# Mutating a minibinder against the Tir chaperone CesT

The target is the Tir chaperone protein CesT from Desulfovibrio, possibly just one domain of it: MVSLDDKVRALAVTAGWKTPRPEQDGSYSFQLEDGLDLKLFSPDGRGCFLLADLLALPEAGYERDSLLRKVAGQQAGICRERASVVAVERREDAVARGLDGDRLILQSRVSVDAPQQQFDAAVRDFLNDLAWWKKSLGDSPREELPPMFSMSGTFFGGVY

The starting design is a 68-residue helical minibinder: SEELVEIFEDFAERNGIDEDLKDLMRIALEVFLEKVEEDDIDEEDAEYYLENLMTRMLAFQRYLRRRQ

Predicted structure:
């Protein structure tokens, strides 16, 4: 059985990164270029979560709804091809990580028991996805979805 | 598609999902409903991808709850 520590150490060597010491909670952090922080942790010892911050969620209102609609629409369009998923991290949990307010985060999962090449590839793919999301969300001011996905009408027609 | 709506509702009912995550999933459901209506993807694919997406989103929420 291979530990997360073994996987992270080998990853750091392959990537040319400084080998991190685990945090008190057993997680590992890499501070990468351009302010990208990658966190790895395995709460059950079997799956390794990959986690990265995307941006602060605006306060409730039109801006927040517009952002969530953009994210959900893009996620639905790419989920077949990408293992990572955007999620919401609540303020209580984000403050524990030193962040302010509700956050959009990117997360993925790879087995700790996966071969090292597969583990490393999952991390590489996650970082590529992270870069894609940051560009998509950071380079576009609040964009409206196509009219049929507007929060003003068709959204209320389906699920409640 | 009634099947897509049932998948979302059953998933949300079975799991303790916070409101922001549920909103994200709900919007994803609306996108998949439109794609099926427009014949952009077939219903069986949409069912698979919606459930898979929601499951991966929930896995992270479970991590957060275990840290508390």
């Amino acid at each position: 059985m291979v530990s997360l520590d073994d996987k992270v150490r080998a990853l750091a060597v392959t990537a040319g990164w400084k080998t991190p010491r685990p945090e008190q909670d057993g997680s590992y952090s890499f501070q990468l270029e351009d302010g990208l922080d990658l966190k790895l942790f395995s709460p059950d010892g079997r799956g390794c979560f990959l986690l990265a911050d995307l941006l602060a969620l605006p306060e409730a209102g039109y801006e927040r709804d517009s952002l969530l609609r953009k994210v959900a629409g893009q996620q639905a369009g790419i989920c077949r091809e990408r293992a990572s998923v955007v999620a919401v991290e609540r303020r209580e949990d984000a403050v524990a990580r030193g962040l302010d307010g509700d956050r959009l985060i990117l997360q993925s999962r790879v087995s700790v028991d996966a071969p090292q090449q597969q583990f490393d590839a999952a991390v590489r793919d996650f970082l590529n996805d992270l870069a894609w999301w940051k560009k998509s969300l950071g380079d576009s001011p609040r964009e409206e979805l196509p009219p049929m996905f507007s929060m003003s009408g068709t959204f209320f027609g389906g699920v409640y | 598609s009634e099947e897509l709506v049932e998948i979302f509702e059953d998933f949300a009912e079975r799991n303790g999902i916070d409101e922001d995550l549920k909103d994200l999933m709900r919007i994803a459901l609306e996108v998949f409903l439109e794609k099926v209506e427009e014949d952009d993807i077939d219903e069986e694919d949409a069912e698979y991808y919606l459930e898979n997406l929601m499951t991966r989103m929930l896995a992270f929420q479970r991590y957060l709850r275990r840290r508390q």

The target site combines a helical stretch from Arg64 to Arg80, strands carrying Phe41, Phe49, Leu51, Val85 to Val88 and Gln107, and loops around Pro43 and Ala83. The structures here are computational models, and every binding outcome is predicted from them, not measured.

Every mutation is in the binder, and each variant is built on the running best and compared with it. At first that is the starting design, which the model cannot place on the target with confidence.

## Phe32Trp

Phe32, in helix 2, has no assignable contacts because the starting pose is uncertain. For Phe32Trp, the model expects binding to fall. The larger ring leaves the pose unresolved, so there is no structural explanation to offer.

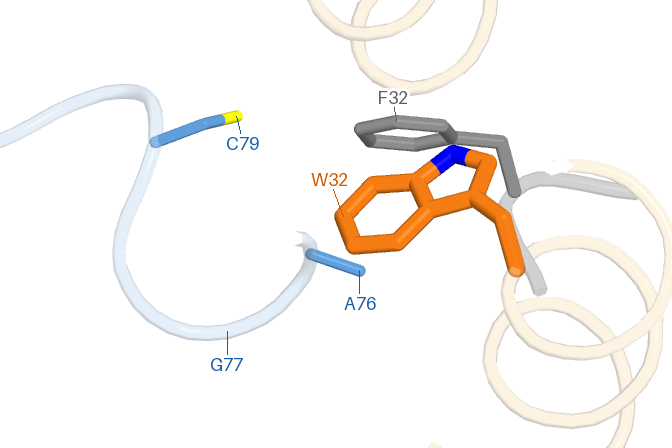
Phe32Trp near target Ala76, Gly77 and Cys79, with the old side chain gray, the new one orange and target residues blue. The close-ups each come from a single predicted structure, whose polar contacts are dashed; some don't hold up in repeat predictions, and the text doesn't count them.

## Met57Asp and Gln68Glu

Met57 is in helix 3 and Gln68 ends the chain, neither with known partners. This variant's predicted binding underperforms the running best. It adds negative charge at both positions and remains unplaced, so I can't blame either mutation alone.

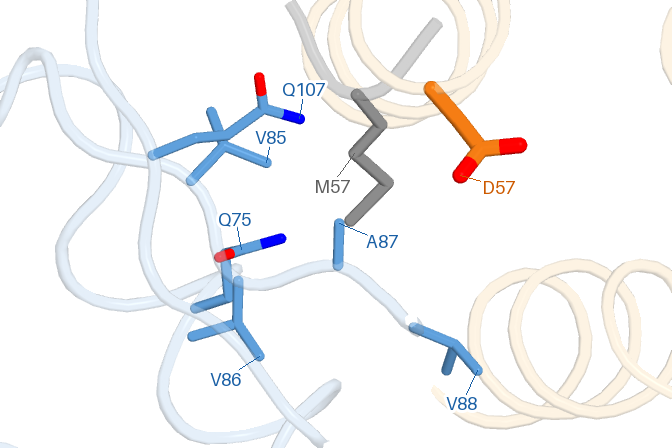
Met57Asp with target Gln75, Val85 to Val88 and Gln107.

## Asp45Ala

This removes a charge from helix 3, where Asp45 has no established contact. For predicted binding, Asp45Ala is harmful. Alanine generally suits a helix, but no reliable pose emerges.

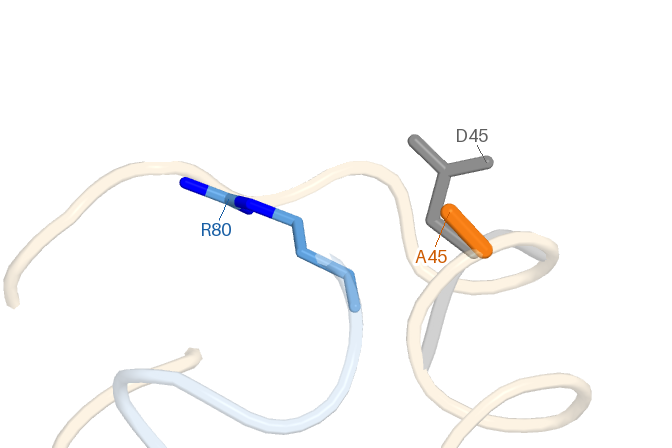
Asp45Ala beside target Arg80.

## Arg56Leu

Arg56, also in helix 3 with unknown contacts, becomes hydrophobic. Computed affinity following Arg56Leu turns out lower. Leucine gives up the charge and side-chain hydrogen bonding, but without a dependable pose I can't tie the loss to either.

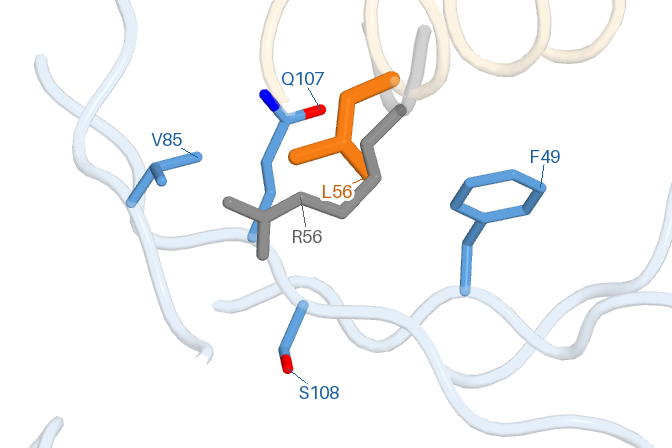
Arg56Leu with target Phe49, Val85, Gln107 and Ser108, the old binder overlaid on the new pose.

## Asp20Asn and Arg56Trp

Asp20 in helix 2 loses its charge and Arg56 becomes aromatic, and neither has defined partners yet. The prediction is that the pair weakens binding. Placement stays uncertain. Both variants lacking Arg56 fare worse, although this one also carries a second mutation.

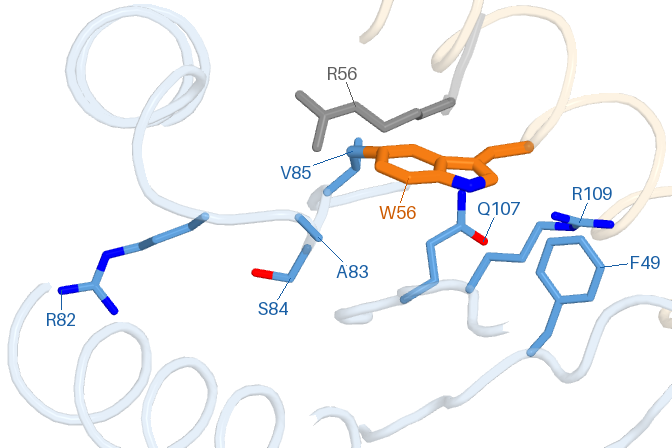
Arg56Trp with target Phe49, Arg82 to Val85, Gln107 and Arg109.

## Phe60Ile

Phe60, in helix 3 and without assigned contacts, trades its ring for a branched aliphatic side chain. The binder's modelled grip is thereby loosened. Staying hydrophobic is not enough here, and the unresolved pose can't tell us why.

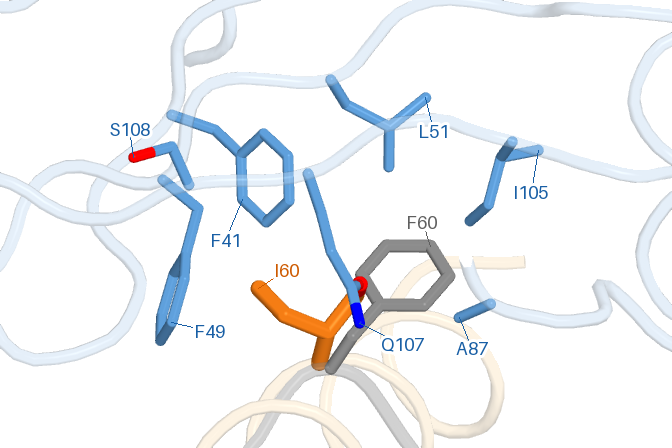
Phe60Ile among target Phe41, Phe49, Leu51, Ala87 and Gln107.

## Met57Ala

Met57, its partners still unknown, is trimmed to a methyl group. The model expects binding to fall, again with no trustworthy pose. Both alanine and aspartate remove a long hydrophobic side chain, which may be what the two losses share.

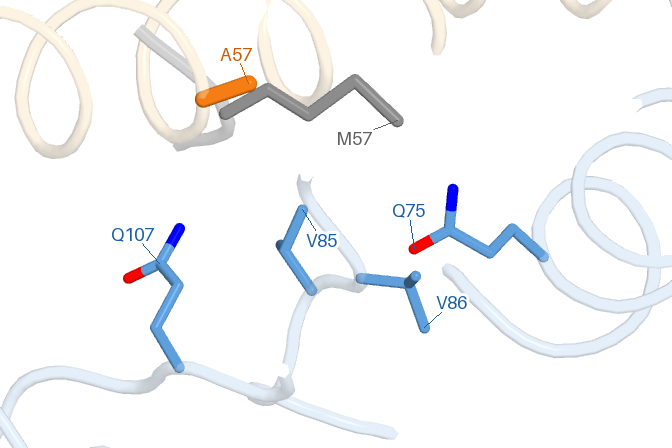
Met57Ala near target Gln75, Val85, Val86 and Gln107.

## Glu30Lys

This reverses the charge of Glu30, a helix 2 residue with no established partner. The variant's computed binding falls short of the running best. It remains unplaced, so any electrostatic explanation would be speculation.

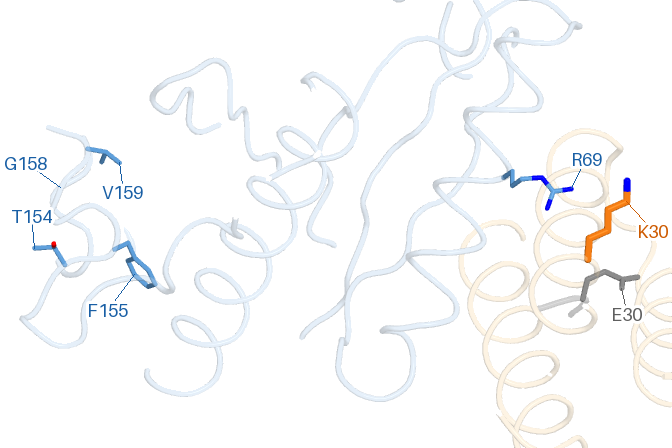
Glu30Lys with target Arg69, Thr154, Phe155, Gly158 and Val159.

## Ile27Thr

Ile27 in helix 2, also without defined contacts, becomes smaller and more polar while staying beta-branched. Ile27Thr is predicted to harm binding. The model still can't settle on a pose, leaving the cause open.

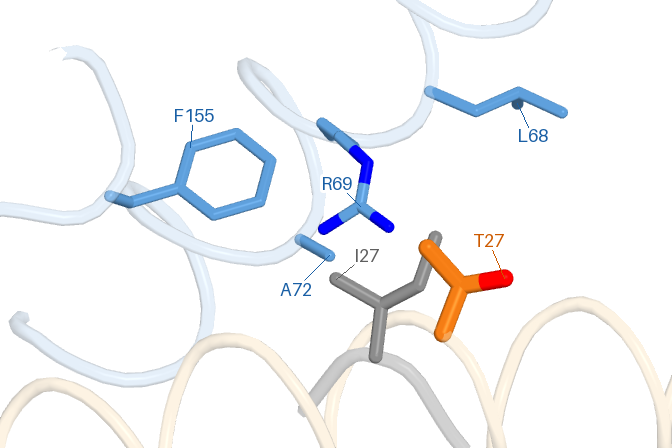
Ile27Thr near target Leu68, Arg69, Ala72 and Phe155.

## Ala28Gln and Arg67Leu

Ala28 lies in helix 2 and Arg67 at the end of helix 3, neither with assignable contacts. Predicted affinity following these mutations turns out far higher, and the variant becomes the running best.

Now there is a credible pose. Gln28 packs against target Ala72 and hydrogen-bonds to its backbone and to Gln75, while Leu67 makes no consistent target contact. An amide reaching polar groups on the target helix could fix the binder's position in a way alanine cannot. Still, the mutations arrive together, and removing Arg67 may matter too.

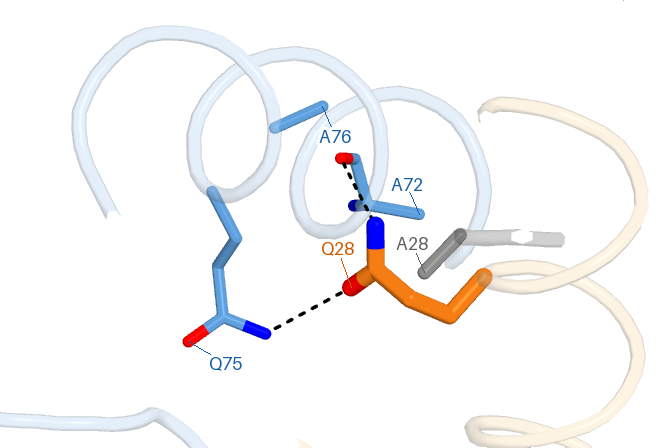
Ala28Gln with target Ala72, Gln75 and Ala76.

## Leu53Asp and Tyr63Val

In helix 3, Leu53 rests on target Cys79 and Val85, and Tyr63 on target Phe41, Pro43 and Phe49. The prediction is that this pair greatly weakens binding. The pose becomes uncertain again. A charge against a nonpolar patch and the loss of a broad ring are both plausible causes, and this variant doesn't separate them.

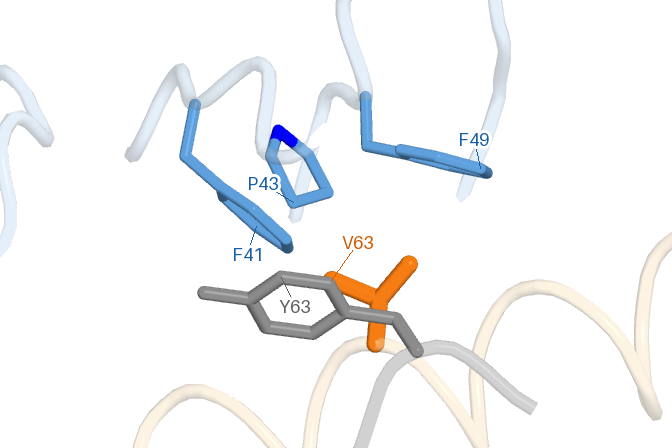
Tyr63Val with target Phe41, Pro43 and Phe49.

## Glu34Trp and Met57Gln

Glu34 forms a salt bridge with target Arg69. Met57 lies against target Val85 and Ala87, and its backbone hydrogen-bonds to target Gln107. With both replaced, the modelled grip is much looser.

Trp34 finds no stable partner. Gln57 moves along the target strand to Ala87 and Val88, hydrogen-bonding to the Val88 backbone. The pose shifts, and binder Asp20 loses its salt bridge to target Arg64. The new contacts apparently don't repay what is lost, though either mutation could be responsible.

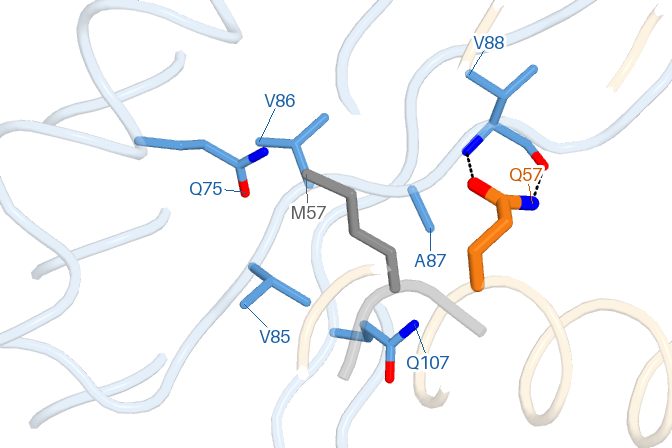
Met57Gln with target Gln75, Val85 to Val88 and Gln107.

## Ile27Ala

In the running best, Ile27 packs against target Leu68 and Arg69. For Ile27Ala, the model expects binding to rise, and the mutation is carried forward.

Ala27 keeps the Leu68 contact and binder Val31 now reaches target Arg69, although binder Glu30 loses its salt bridge to that arginine. A small, helix-friendly residue may let the helices sit together more comfortably. Shrinking alone didn't help with threonine, but threonine is polar and beta-branched, and it was tried on the unplaced starting design.

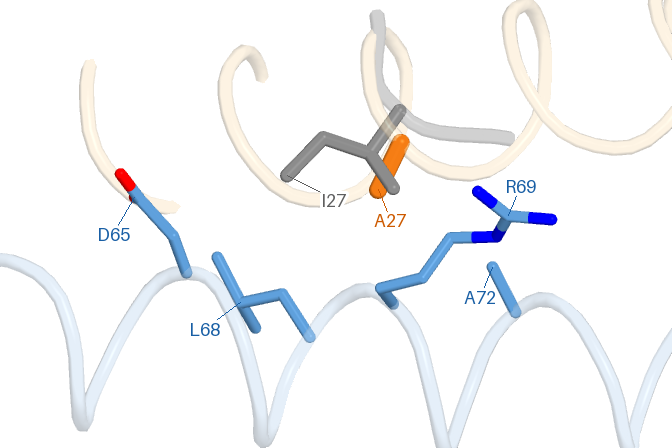
Ile27Ala with target Asp65, Leu68, Arg69 and Ala72.

## Gln61Trp

Gln61 in helix 3 only grazes target Arg90. The Gln61Trp variant's predicted binding trails the running best by a wide margin, and the model can no longer place it reliably. The old contact is too slight to explain that, so perhaps the indole simply doesn't fit.

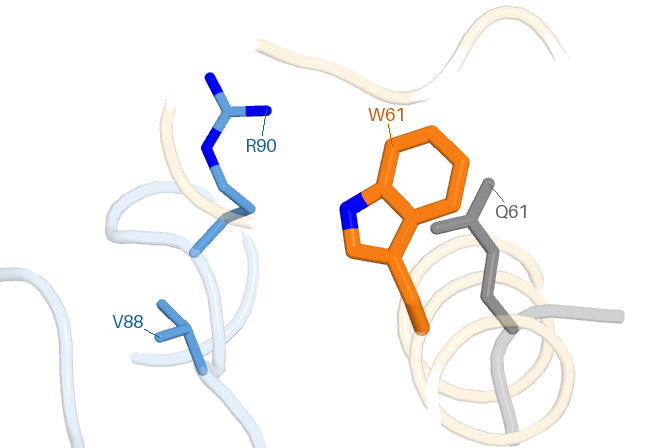
Gln61Trp near target Val88 and Arg90.

## Tyr63Asp

Tyr63 now lies against target Pro43, Asp44 and Phe49 and hydrogen-bonds to Asp44. For computed binding, Tyr63Asp is very harmful.

Asp63 still touches Pro43 and Phe49, but the hydrogen bond is gone. Binder Leu21 also loses target Ala87 and Val88, while binder Asp45 gains a salt bridge to target Arg80. A short carboxylate probably can't cover this patch and may be repelled by Asp44. The earlier Tyr63Val variant is also consistent with a need for the ring.

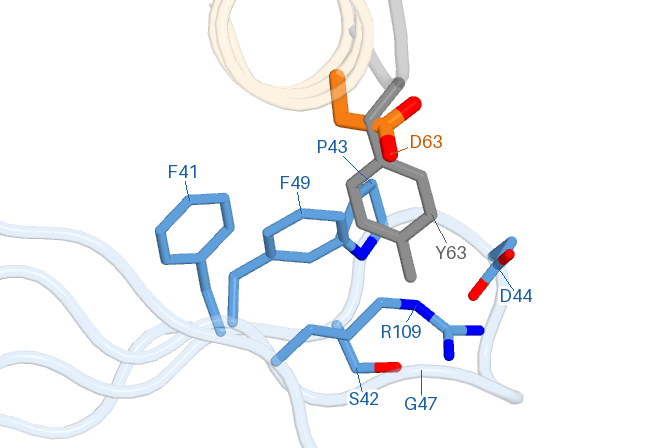
Tyr63Asp with target Phe41 to Asp44, Phe49 and Arg109.

## Leu24Gln

Leu24, in helix 2, nestles among target Leu68, Val71, Ala87 and Val88. Predicted affinity following Leu24Gln turns out far lower, and no dependable pose remains. The side chains around it are all hydrophobic, so an amide probably pays to shed water and finds little to bond with.

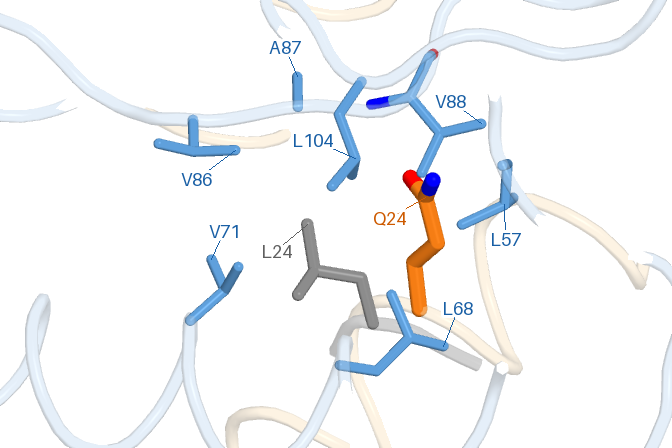
Leu24Gln overlaid on the earlier design's pose, with target Leu68, Val71, Ala87 and Val88.

## Glu34Leu and Leu53Asp

Glu34 pairs with target Arg69, and Leu53 now sits against target Gln75 and Cys79. The model's verdict is that these mutations sharply weaken binding, and the pose is lost. Breaking the salt bridge and burying a charge could each contribute. The earlier variants that change position 34 or 53 also fare badly, but none of them tests either position alone.

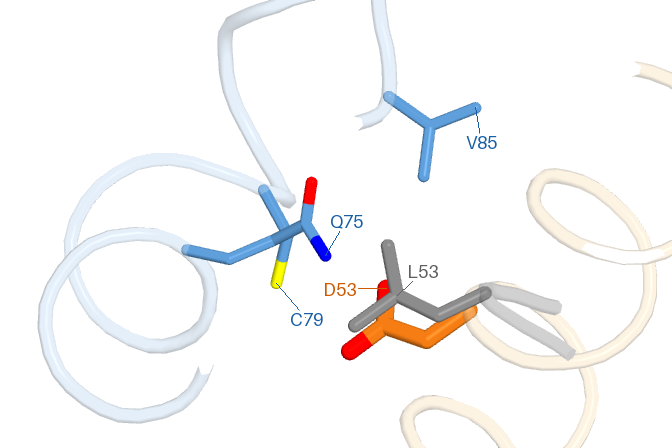
Leu53Asp overlaid on the earlier design's pose, with target Gln75, Cys79 and Val85.

## Asp20Gly

Asp20 touches target Leu57, Arg64 and Asp102, forming a salt bridge with Arg64 while sitting close to the like charge of Asp102. Asp20Gly removes the side chain. The modelled grip is thereby tightened, and this becomes the running best.

Gly20 only brushes target Arg64, Val88 and Asp102. Relief from repulsion or crowding may outweigh the lost salt bridge. Asp20Asn also removed the charge and its variant fared worse, but it came with Arg56Trp on the starting design, so it isn't a clean comparison.

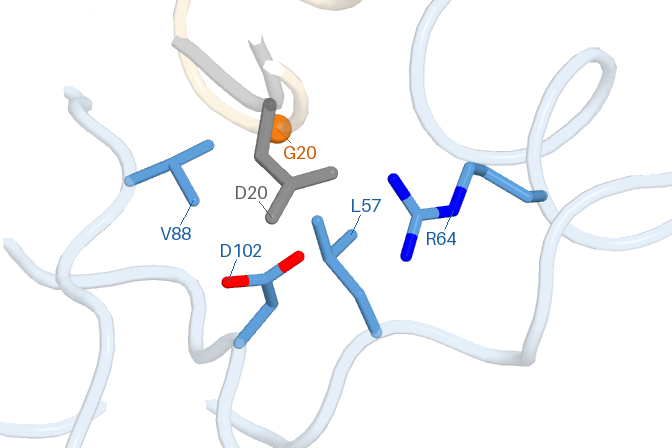
Asp20Gly with target Leu57, Arg64, Val88 and Asp102.

## Leu67His

Leu67 now rests on target Pro43. For Leu67His, the model expects binding to hold about level, so leucine stays. His67 touches both Pro43 and Asp44, and binder Leu64 picks up target Phe41, without a net benefit. This position at the helix end seems to accept either side chain.

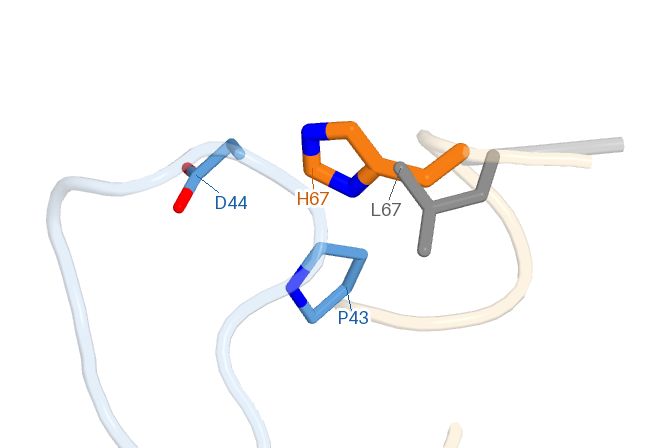
Leu67His with target Pro43 and Asp44.

## What this target wants from a binder

The best design overall carries Asp20Gly, Ile27Ala, Ala28Gln and Arg67Leu. It has a confidently modelled interface and far better predicted binding than the start.

Its sequence is: SEELVEIFEDFAERNGIDEGLKDLMRAQLEVFLEKVEEDDIDEEDAEYYLENLMTRMLAFQRYLRRLQ

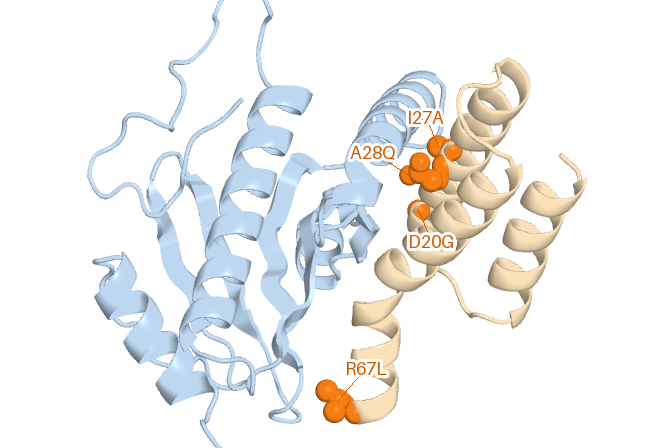
The final complex, with the target pale blue, the binder pale orange and side chains that differ from the start as orange spheres.

On binder helix 2, the predictions favor a hydrophobic Leu24 between the target's helix and strand, with Leu21 beside it on target Ala87 and Val88. They favor alanine at 27 and glycine at 20. Gln28 supplies hydrogen bonds to target Ala72 and Gln75, though its benefit is seen only together with Arg67Leu. Val31 and Phe32 cover more of the target helix, while Asp23 and Glu34 pair with target Arg64 and Arg69.

On binder helix 3, the predictions favor keeping Leu53 against target Cys79, Met57 on target Val85, and Phe60 on target Phe41, Phe49 and Leu51. Arg56 hydrogen-bonds to the backbone of target Arg82 to Ser84, which may explain why hydrophobic replacements don't help. Tyr63 offers both a ring for target Pro43 and Phe49 and hydrogen bonding to target Asp44. Position 67 takes leucine or histidine.

The predictions argue against a polar residue at 24, an acid at 63 or close to target Asp102, and tryptophan at 61. On less direct evidence, they also disfavor charge at 53 or 57 and giving up Glu34. Extra contacts are no guarantee of improvement: both single mutations that raise predicted binding shorten a side chain and give up a salt bridge.